# Editing a nanobody against a DUF1801 protein

The target was a DUF1801 domain-containing protein from Actinomycetes. Its site combined loops and short stretches of strand, mixing nonpolar surface with acidic side chains.

Target sequence: MTPGRQPDRNDNQTGPTDVVPAEWIASLPTARQRDDGAQLLQIFGKATGVEPVMWGPSIVGYGALHYRYASGREGDTAKVGFSPRSSAISLYGLQVPGAQDHLVQLGRHRLGAGCVYVPTLAQANLDVLAEVVALAWRA

Starting nanobody: EVQLVESGGGLVQPGGSLRLSCVGSGRSLRLYYLGWYRQAPGQEPEFLARIFGSSNTNYADSVKGRFTISRDLAKSTVYLQMDYLKPEDTAVYYCNARDVNGREDAWGQGTQVTVSS

The predicted pose of the binder on its target:
Amino acid sequence: MTPGRQPDRNDNQTGPTDVVPAEWIASLPTARQRDDGAQLLQIFGKATGVEPVMWGPSIVGYGALHYRYASGREGDTAKVGFSPRSSAISLYGLQVPGAQDHLVQLGRHRLGAGCVYVPTLAQANLDVLAEVVALAWRA
Amino acid sequence: EVQLVESGGGLVQPGGSLRLSCVGSGRSLRLYYLGWYRQAPGQEPEFLARIFGSSNTNYADSVKGRFTISRDLAKSTVYLQMDYLKPEDTAVYYCNARDVNGREDAWGQGTQVTVSS
Repeated sequence: MTPGRQPDRNDNQTGPTDVVPAEWIASLPTARQRDDGAQLLQIFGKATGVEPVMWGPSIVGYGALHYRYASGREGDTAKVGFSPRSSAISLYGLQVPGAQDHLVQLGRHRLGAGCVYVPTLAQANLDVLAEVVALAWRA
Repeated sequence: EVQLVESGGGLVQPGGSLRLSCVGSGRSLRLYYLGWYRQAPGQEPEFLARIFGSSNTNYADSVKGRFTISRDLAKSTVYLQMDYLKPEDTAVYYCNARDVNGREDAWGQGTQVTVSS
């Protein structure tokens, strides 16, 4: 599955919001979230070549993919993206063919359904992150 | 592929106002950045304003405070309200739509705005 995470019931809205990602990141409660978010904006922006938009309340996303669930529900989601959370960073869309070779070199992380969790960017290999984002963007 | 058609250009006196419209067709503008540019003869194109959604806007310094971009998704239309017009605003004004994937970069044909006594 190329999209990062499945939306919950409150995230079933299709399409992005008009919240500005850099302003949302600047509003996050901790300095770590703000600093990691700003770094992720640079990494994802360089790797994709497009501007981000907010998807739902907390996902900074790049591009769009259309999806259809088995239930028949359809929608759009970001092609790749990230969300700085209080306890970890969620990275979306990175589990594409060929990504495992890069992800094993990413540093401390955990794989979830459709997403990758890293505790902080300080514990991640940022060159590897940039490479896997670029790979996923091209997939 | 989205098609864009500008309208609303014309002749206006200095200090006057004009509202440009750009109607999109072919597909929904929901996942597009929409913008306005202008070009005077012999000059490079100049970015003026861009909008995503209802209120995610960005303006060039040269027009900030005088120009307002807005949109109506139901009418597939983006607008440029131009106030306090000056002779140096004389140009052909172009509407632009760029999708969030960076694969489509659509332009209208342009509409002439002339600010003169």

Numbering is sequential along each chain, not by an antibody scheme. All structures and outcomes here are computed predictions, untested in the lab. Each trial edited the best design so far, called the parent.

## Trial 1: F52→W and V100→Q

The binder's F52, in CDR2, lay against target P16 and V53, while V100, in CDR3, rested on target G63. With both edits applied, predicted binding fell sharply. No reliable pose emerged. Both side chains grew, so crowding was plausible, but neither could be blamed alone.

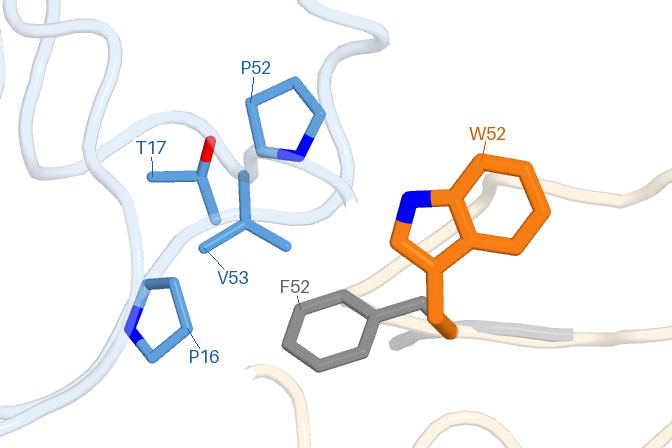
F52→W overlaid on the parent's pose, with the old side chain gray, the new one orange and target P16, T17, P52 and V53 blue. The close-ups each come from a single predicted structure, whose polar contacts are dashed; only those that persist from model to model count as bonds in the text.

## Trial 2: Y33→F and S55→H

Y33, in CDR1, touched target E51 and V53 and hydrogen-bonded to the backbone of target P52. S55, in CDR2, hydrogen-bonded to target D18. Introduced into the parent, the pair produced a predicted gain in binding, and both were kept.

F33 lost the hydrogen bond but retained its packing. H55 lay against D18 and made a backbone hydrogen bond with it, while binder R30 picked up target P16. The added packing may have outweighed the lost bond.

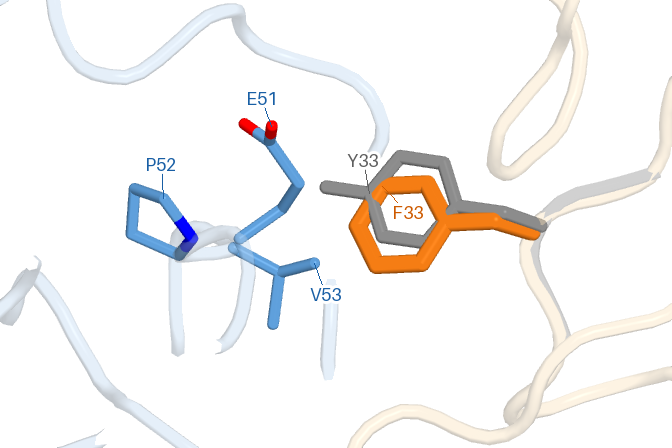
Y33→F beside target E51, P52 and V53.

## Trial 3: L31→F and S54→N

L31, in CDR1, contacted target P16 and D76, and S54, in CDR2, only grazed target D18. In this variant, the modelled interaction was greatly weakened. Without a convincing pose, the two edits could not be told apart.

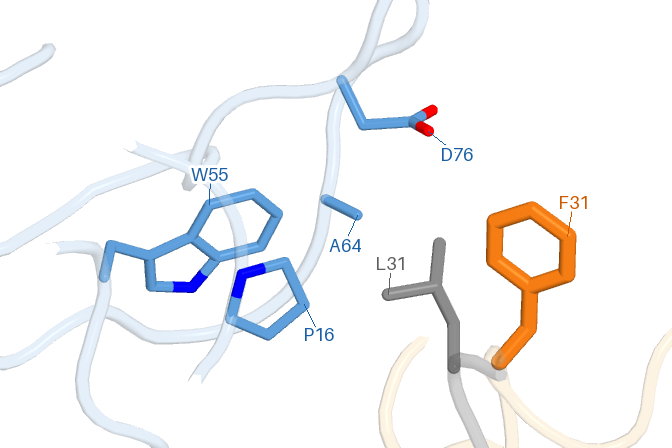
L31→F overlaid on the parent's pose, near target P16, W55, A64 and D76.

## Trial 4: G53→R

The binder's G53, in CDR2, just brushed target D18. The prediction for arginine was a major setback, with no dependable pose. Although a positive charge might suit D18, the loop may have needed glycine's small size or backbone freedom.

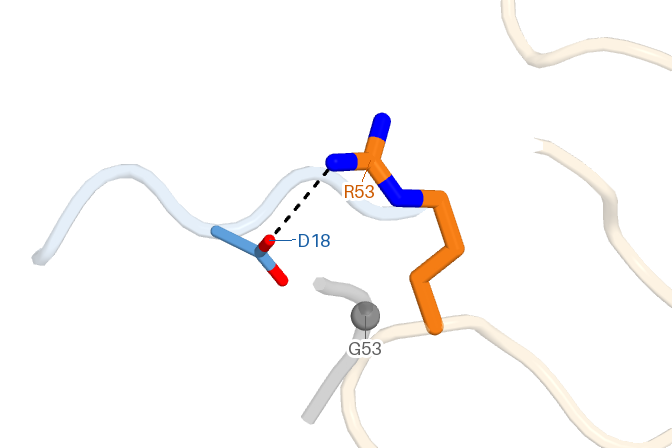
G53→R near target D18.

## Trial 5: F52→L

The binder's F52 still sat on target P16 and V53. With leucine there, expected binding dropped steeply and the pose became uncertain. Leucine is also hydrophobic, but probably could not replace a flat ring against proline and valine.

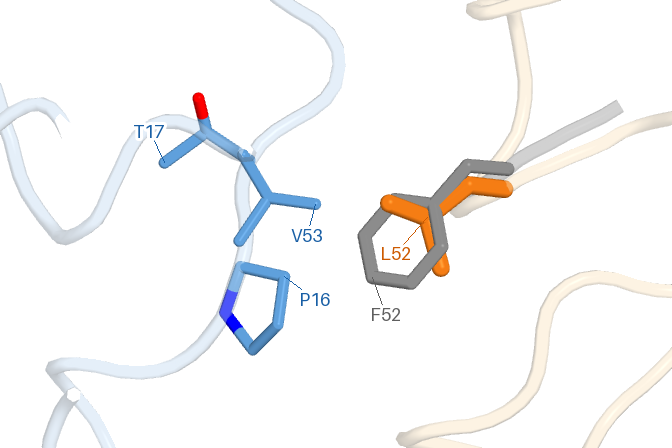
F52→L with target P16, T17 and V53.

## Trial 6: F52→Y

This edit added a hydroxyl to the ring contacting target P16 and V53. It produced a large loss in predicted binding, again without a credible pose. The nonpolar patch seemed to demand a close fit, perhaps leaving the hydroxyl neither room nor a partner.

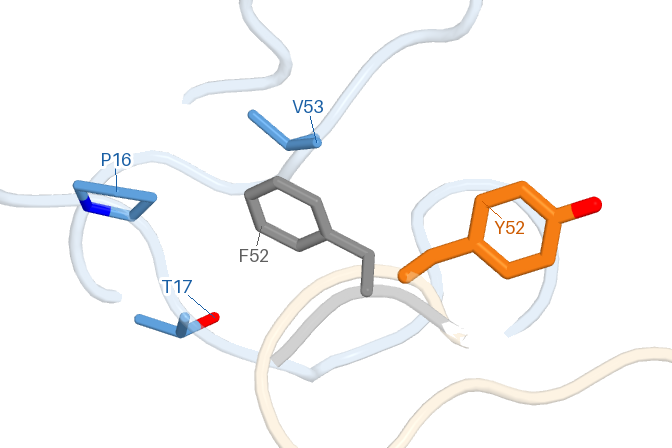
F52→Y overlaid on the parent's pose, near target P16, T17 and V53.

## Trial 7: N56→M

N56, in CDR2, leaned on target D18 and V20. In the methionine variant, the computed interaction was much weaker, and no pose was trustworthy. Methionine might suit V20, but the neighboring acid may have called for a polar group.

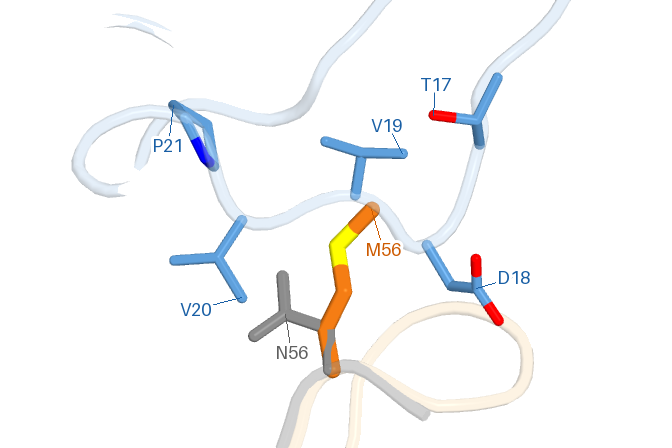
N56→M overlaid on the parent's pose, near target D18, V20 and P21.

## Trial 8: V100→Y

The binder's V100 rested on target G63. Tyrosine was a severe predicted setback and left the pose unresolved. Packing against glycine means approaching the backbone closely, which probably left little space for a large ring.

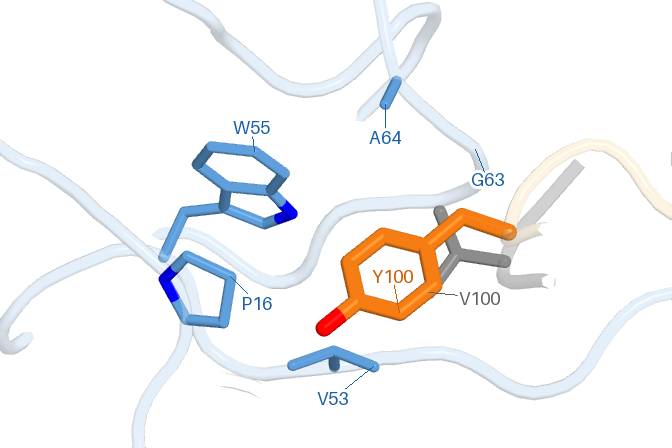
V100→Y with target V53, W55, G63 and A64.

## Trial 9: S54→K

The binder's S54 made only glancing contact with target D18. With lysine in its place, predicted binding improved, and the edit was carried forward.

K54 made a backbone hydrogen bond with D18. Elsewhere, binder L31 reached target W55 and binder V100 reached target A64, suggesting a snugger fit. The positive charge may also have suited this acidic area, though no salt bridge appeared.

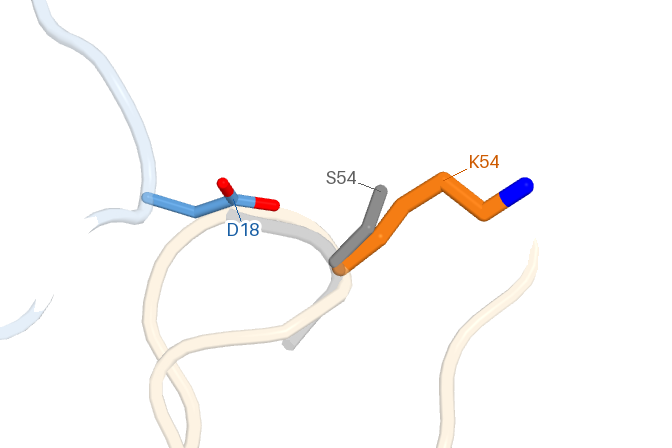
S54→K beside target D18.

## Trial 10: F52→Y and N101→R

The binder's F52 covered target P16 and V53. N101, in CDR3, touched target G63 and hydrogen-bonded to the backbone of target A64. Together the edits produced a heavy loss in modelled binding.

The nanobody adopted a different pose, with Y52 against target W55, A64 and D76 and hydrogen-bonded to D76. R101 found no lasting contact. Since F52→Y had already fared badly alone, arginine's share was unclear.

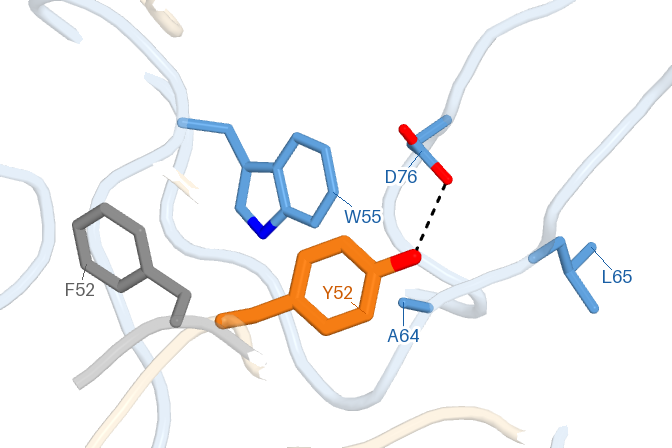
F52→Y with the parent overlaid on the variant's pose, near target W55, A64, L65 and D76.

## Trial 11: R50→H and H55→Y

In CDR2, R50 formed a salt bridge with target E51, and H55 packed and hydrogen-bonded with target D18. In this variant, the predicted interaction was roughly preserved, and the parent stayed.

H50 touched E51 without the salt bridge. Y55 kept the packing and backbone hydrogen bond with D18 but lost another hydrogen bond to it. Both contacts survived in altered form, which may explain the tolerance, though opposing effects could have cancelled.

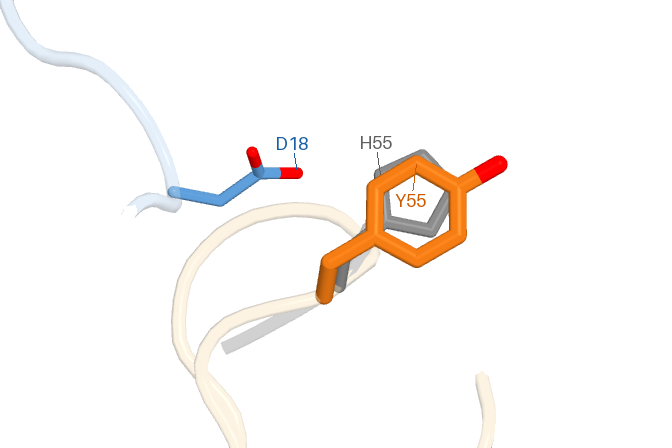
H55→Y beside target D18.

## Trial 12: L31→I and N56→L

The binder's L31 contacted target P16, W55 and D76. N56 touched target D18 and V20 and shared a backbone-to-backbone hydrogen bond with D18. The computed result was a large setback, with no settled pose. Leucine echoed the nonpolar methionine at 56, but isoleucine's different branching could also have mattered.

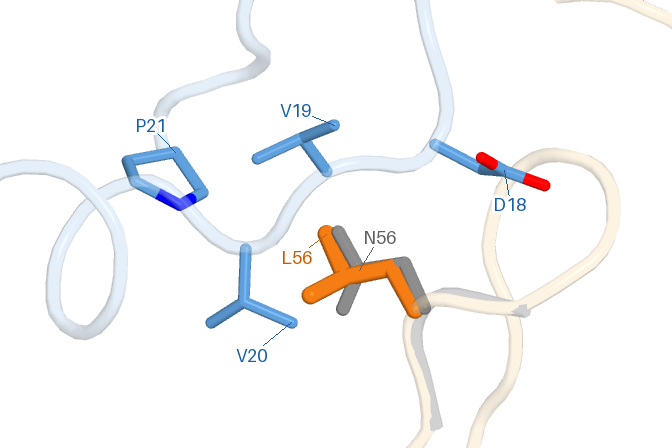
N56→L overlaid on the parent's pose, near target D18, V19, V20 and P21.

## Trial 13: K54→N

The binder's K54 made a backbone hydrogen bond with target D18. With asparagine substituted, binding was predicted to be far weaker, and no firm pose remained. Lost charge could not be the whole story, since neutral serine had been tolerated. The contacts did not explain it, but asparagine became a suspect for trial 3 too.

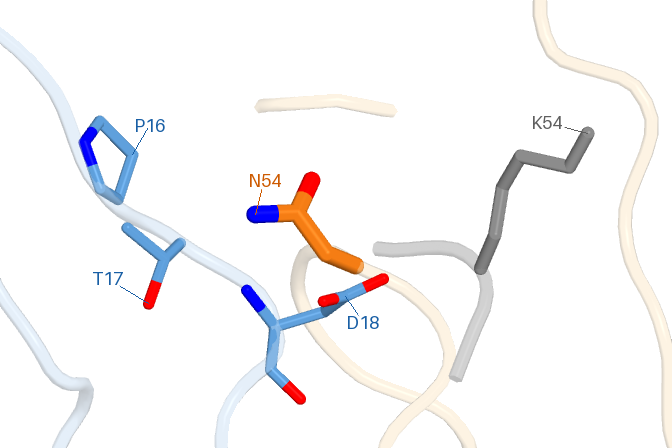
K54→N overlaid on the parent's pose, near target P16, T17 and D18.

## Trial 14: R50→L

The binder's R50 was paired with target E51 in a salt bridge. Leucine produced a steep loss in predicted binding and no reliable pose. Histidine had been tolerated alongside H55→Y, so E51 may have needed a polar neighbor more than a full charge.

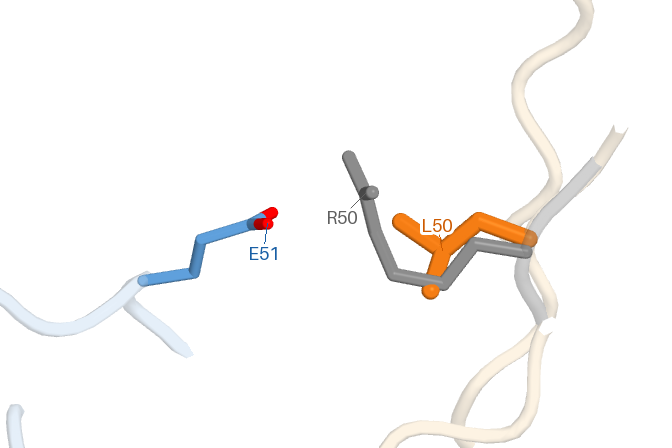
R50→L overlaid on the parent's pose, near target E51.

## Trial 15: L31→F and N56→R

The binder's L31 lay against target P16, W55 and D76, and N56 against target D18 and V20. In the double variant, the modelled interaction was strengthened, and both edits were kept.

F31 retained leucine's contacts and added target A64. R56 still touched D18 and V20 and, in place of the backbone bond with D18, formed a salt bridge with target E51 and a hydrogen bond to the backbone of target P52. A broader ring and a long, charged side chain both plausibly helped, though neither was tested alone.

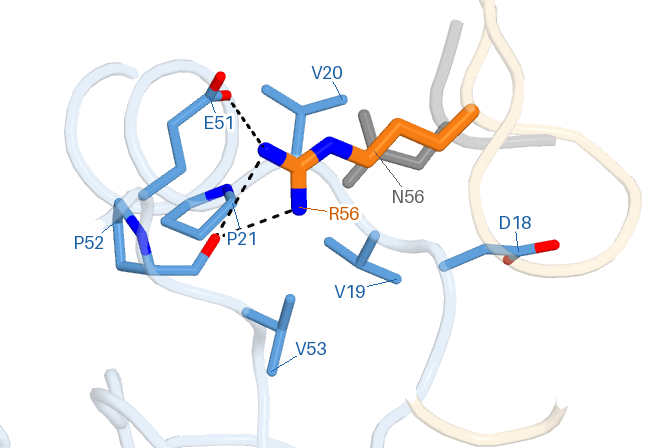
N56→R with target D18, V20, E51 and P52.

## Trial 16: V100→D

The binder's V100 still sat on target G63. Aspartate was a major predicted setback, yielding no convincing pose. It is close to valine in size, so the likelier problem was placing a charge against the backbone, with target E51 nearby.

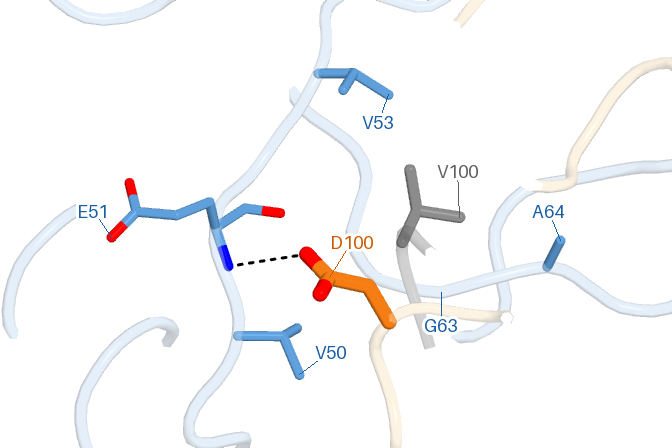
V100→D with target V50, E51, V53, G63 and A64.

## Trial 17: R56→W and G102→E

The binder's R56 linked target D18, V20, E51 and P52, while G102, in CDR3, skimmed target V50. With both replaced, expected binding fell drastically and the pose became uncertain. Tryptophan could not keep the salt bridge, and glutamate added an acid near an acidic surface, so either could have been responsible.

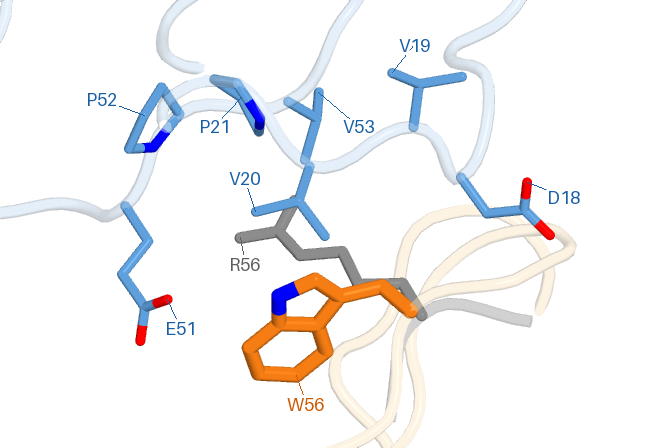
R56→W overlaid on the parent's pose, near target D18, V20, E51 and P52.

## The final design

The best design came from trial 15 and carried L31→F, Y33→F, S54→K, S55→H and N56→R. Its predicted binding was far better than the starting nanobody's, and its interface was modelled with confidence.

Final nanobody: EVQLVESGGGLVQPGGSLRLSCVGSGRSLRFYFLGWYRQAPGQEPEFLARIFGKHRTNYADSVKGRFTISRDLAKSTVYLQMDYLKPEDTAVYYCNARDVNGREDAWGQGTQVTVSS

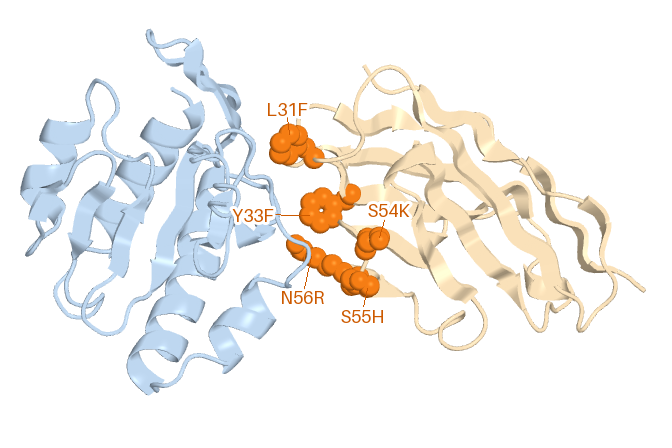
The final complex, with the target pale blue, the binder pale orange and the side chains that differ from the start as orange spheres.

## What this target wants

The predictions favor phenylalanines at binder positions 31, 33 and 52, covering target P16, V53 and W55 between them. Position 52 looked especially strict, as even tyrosine fared badly.

Around the target's acids, they favor polar or basic residues: K54 and H55 at target D18, and R50 and R56 at target E51. Binder R30 kept its salt bridge with target D76 but was never varied. In CDR3, compact, nonpolar V100 and hydrogen-bonding N101 suited target G63 and A64.

The predictions argue against replacing F52, putting arginine at 53 or asparagine at 54, using nonpolar side chains at 50 or 56, and adding bulk or negative charge at 100.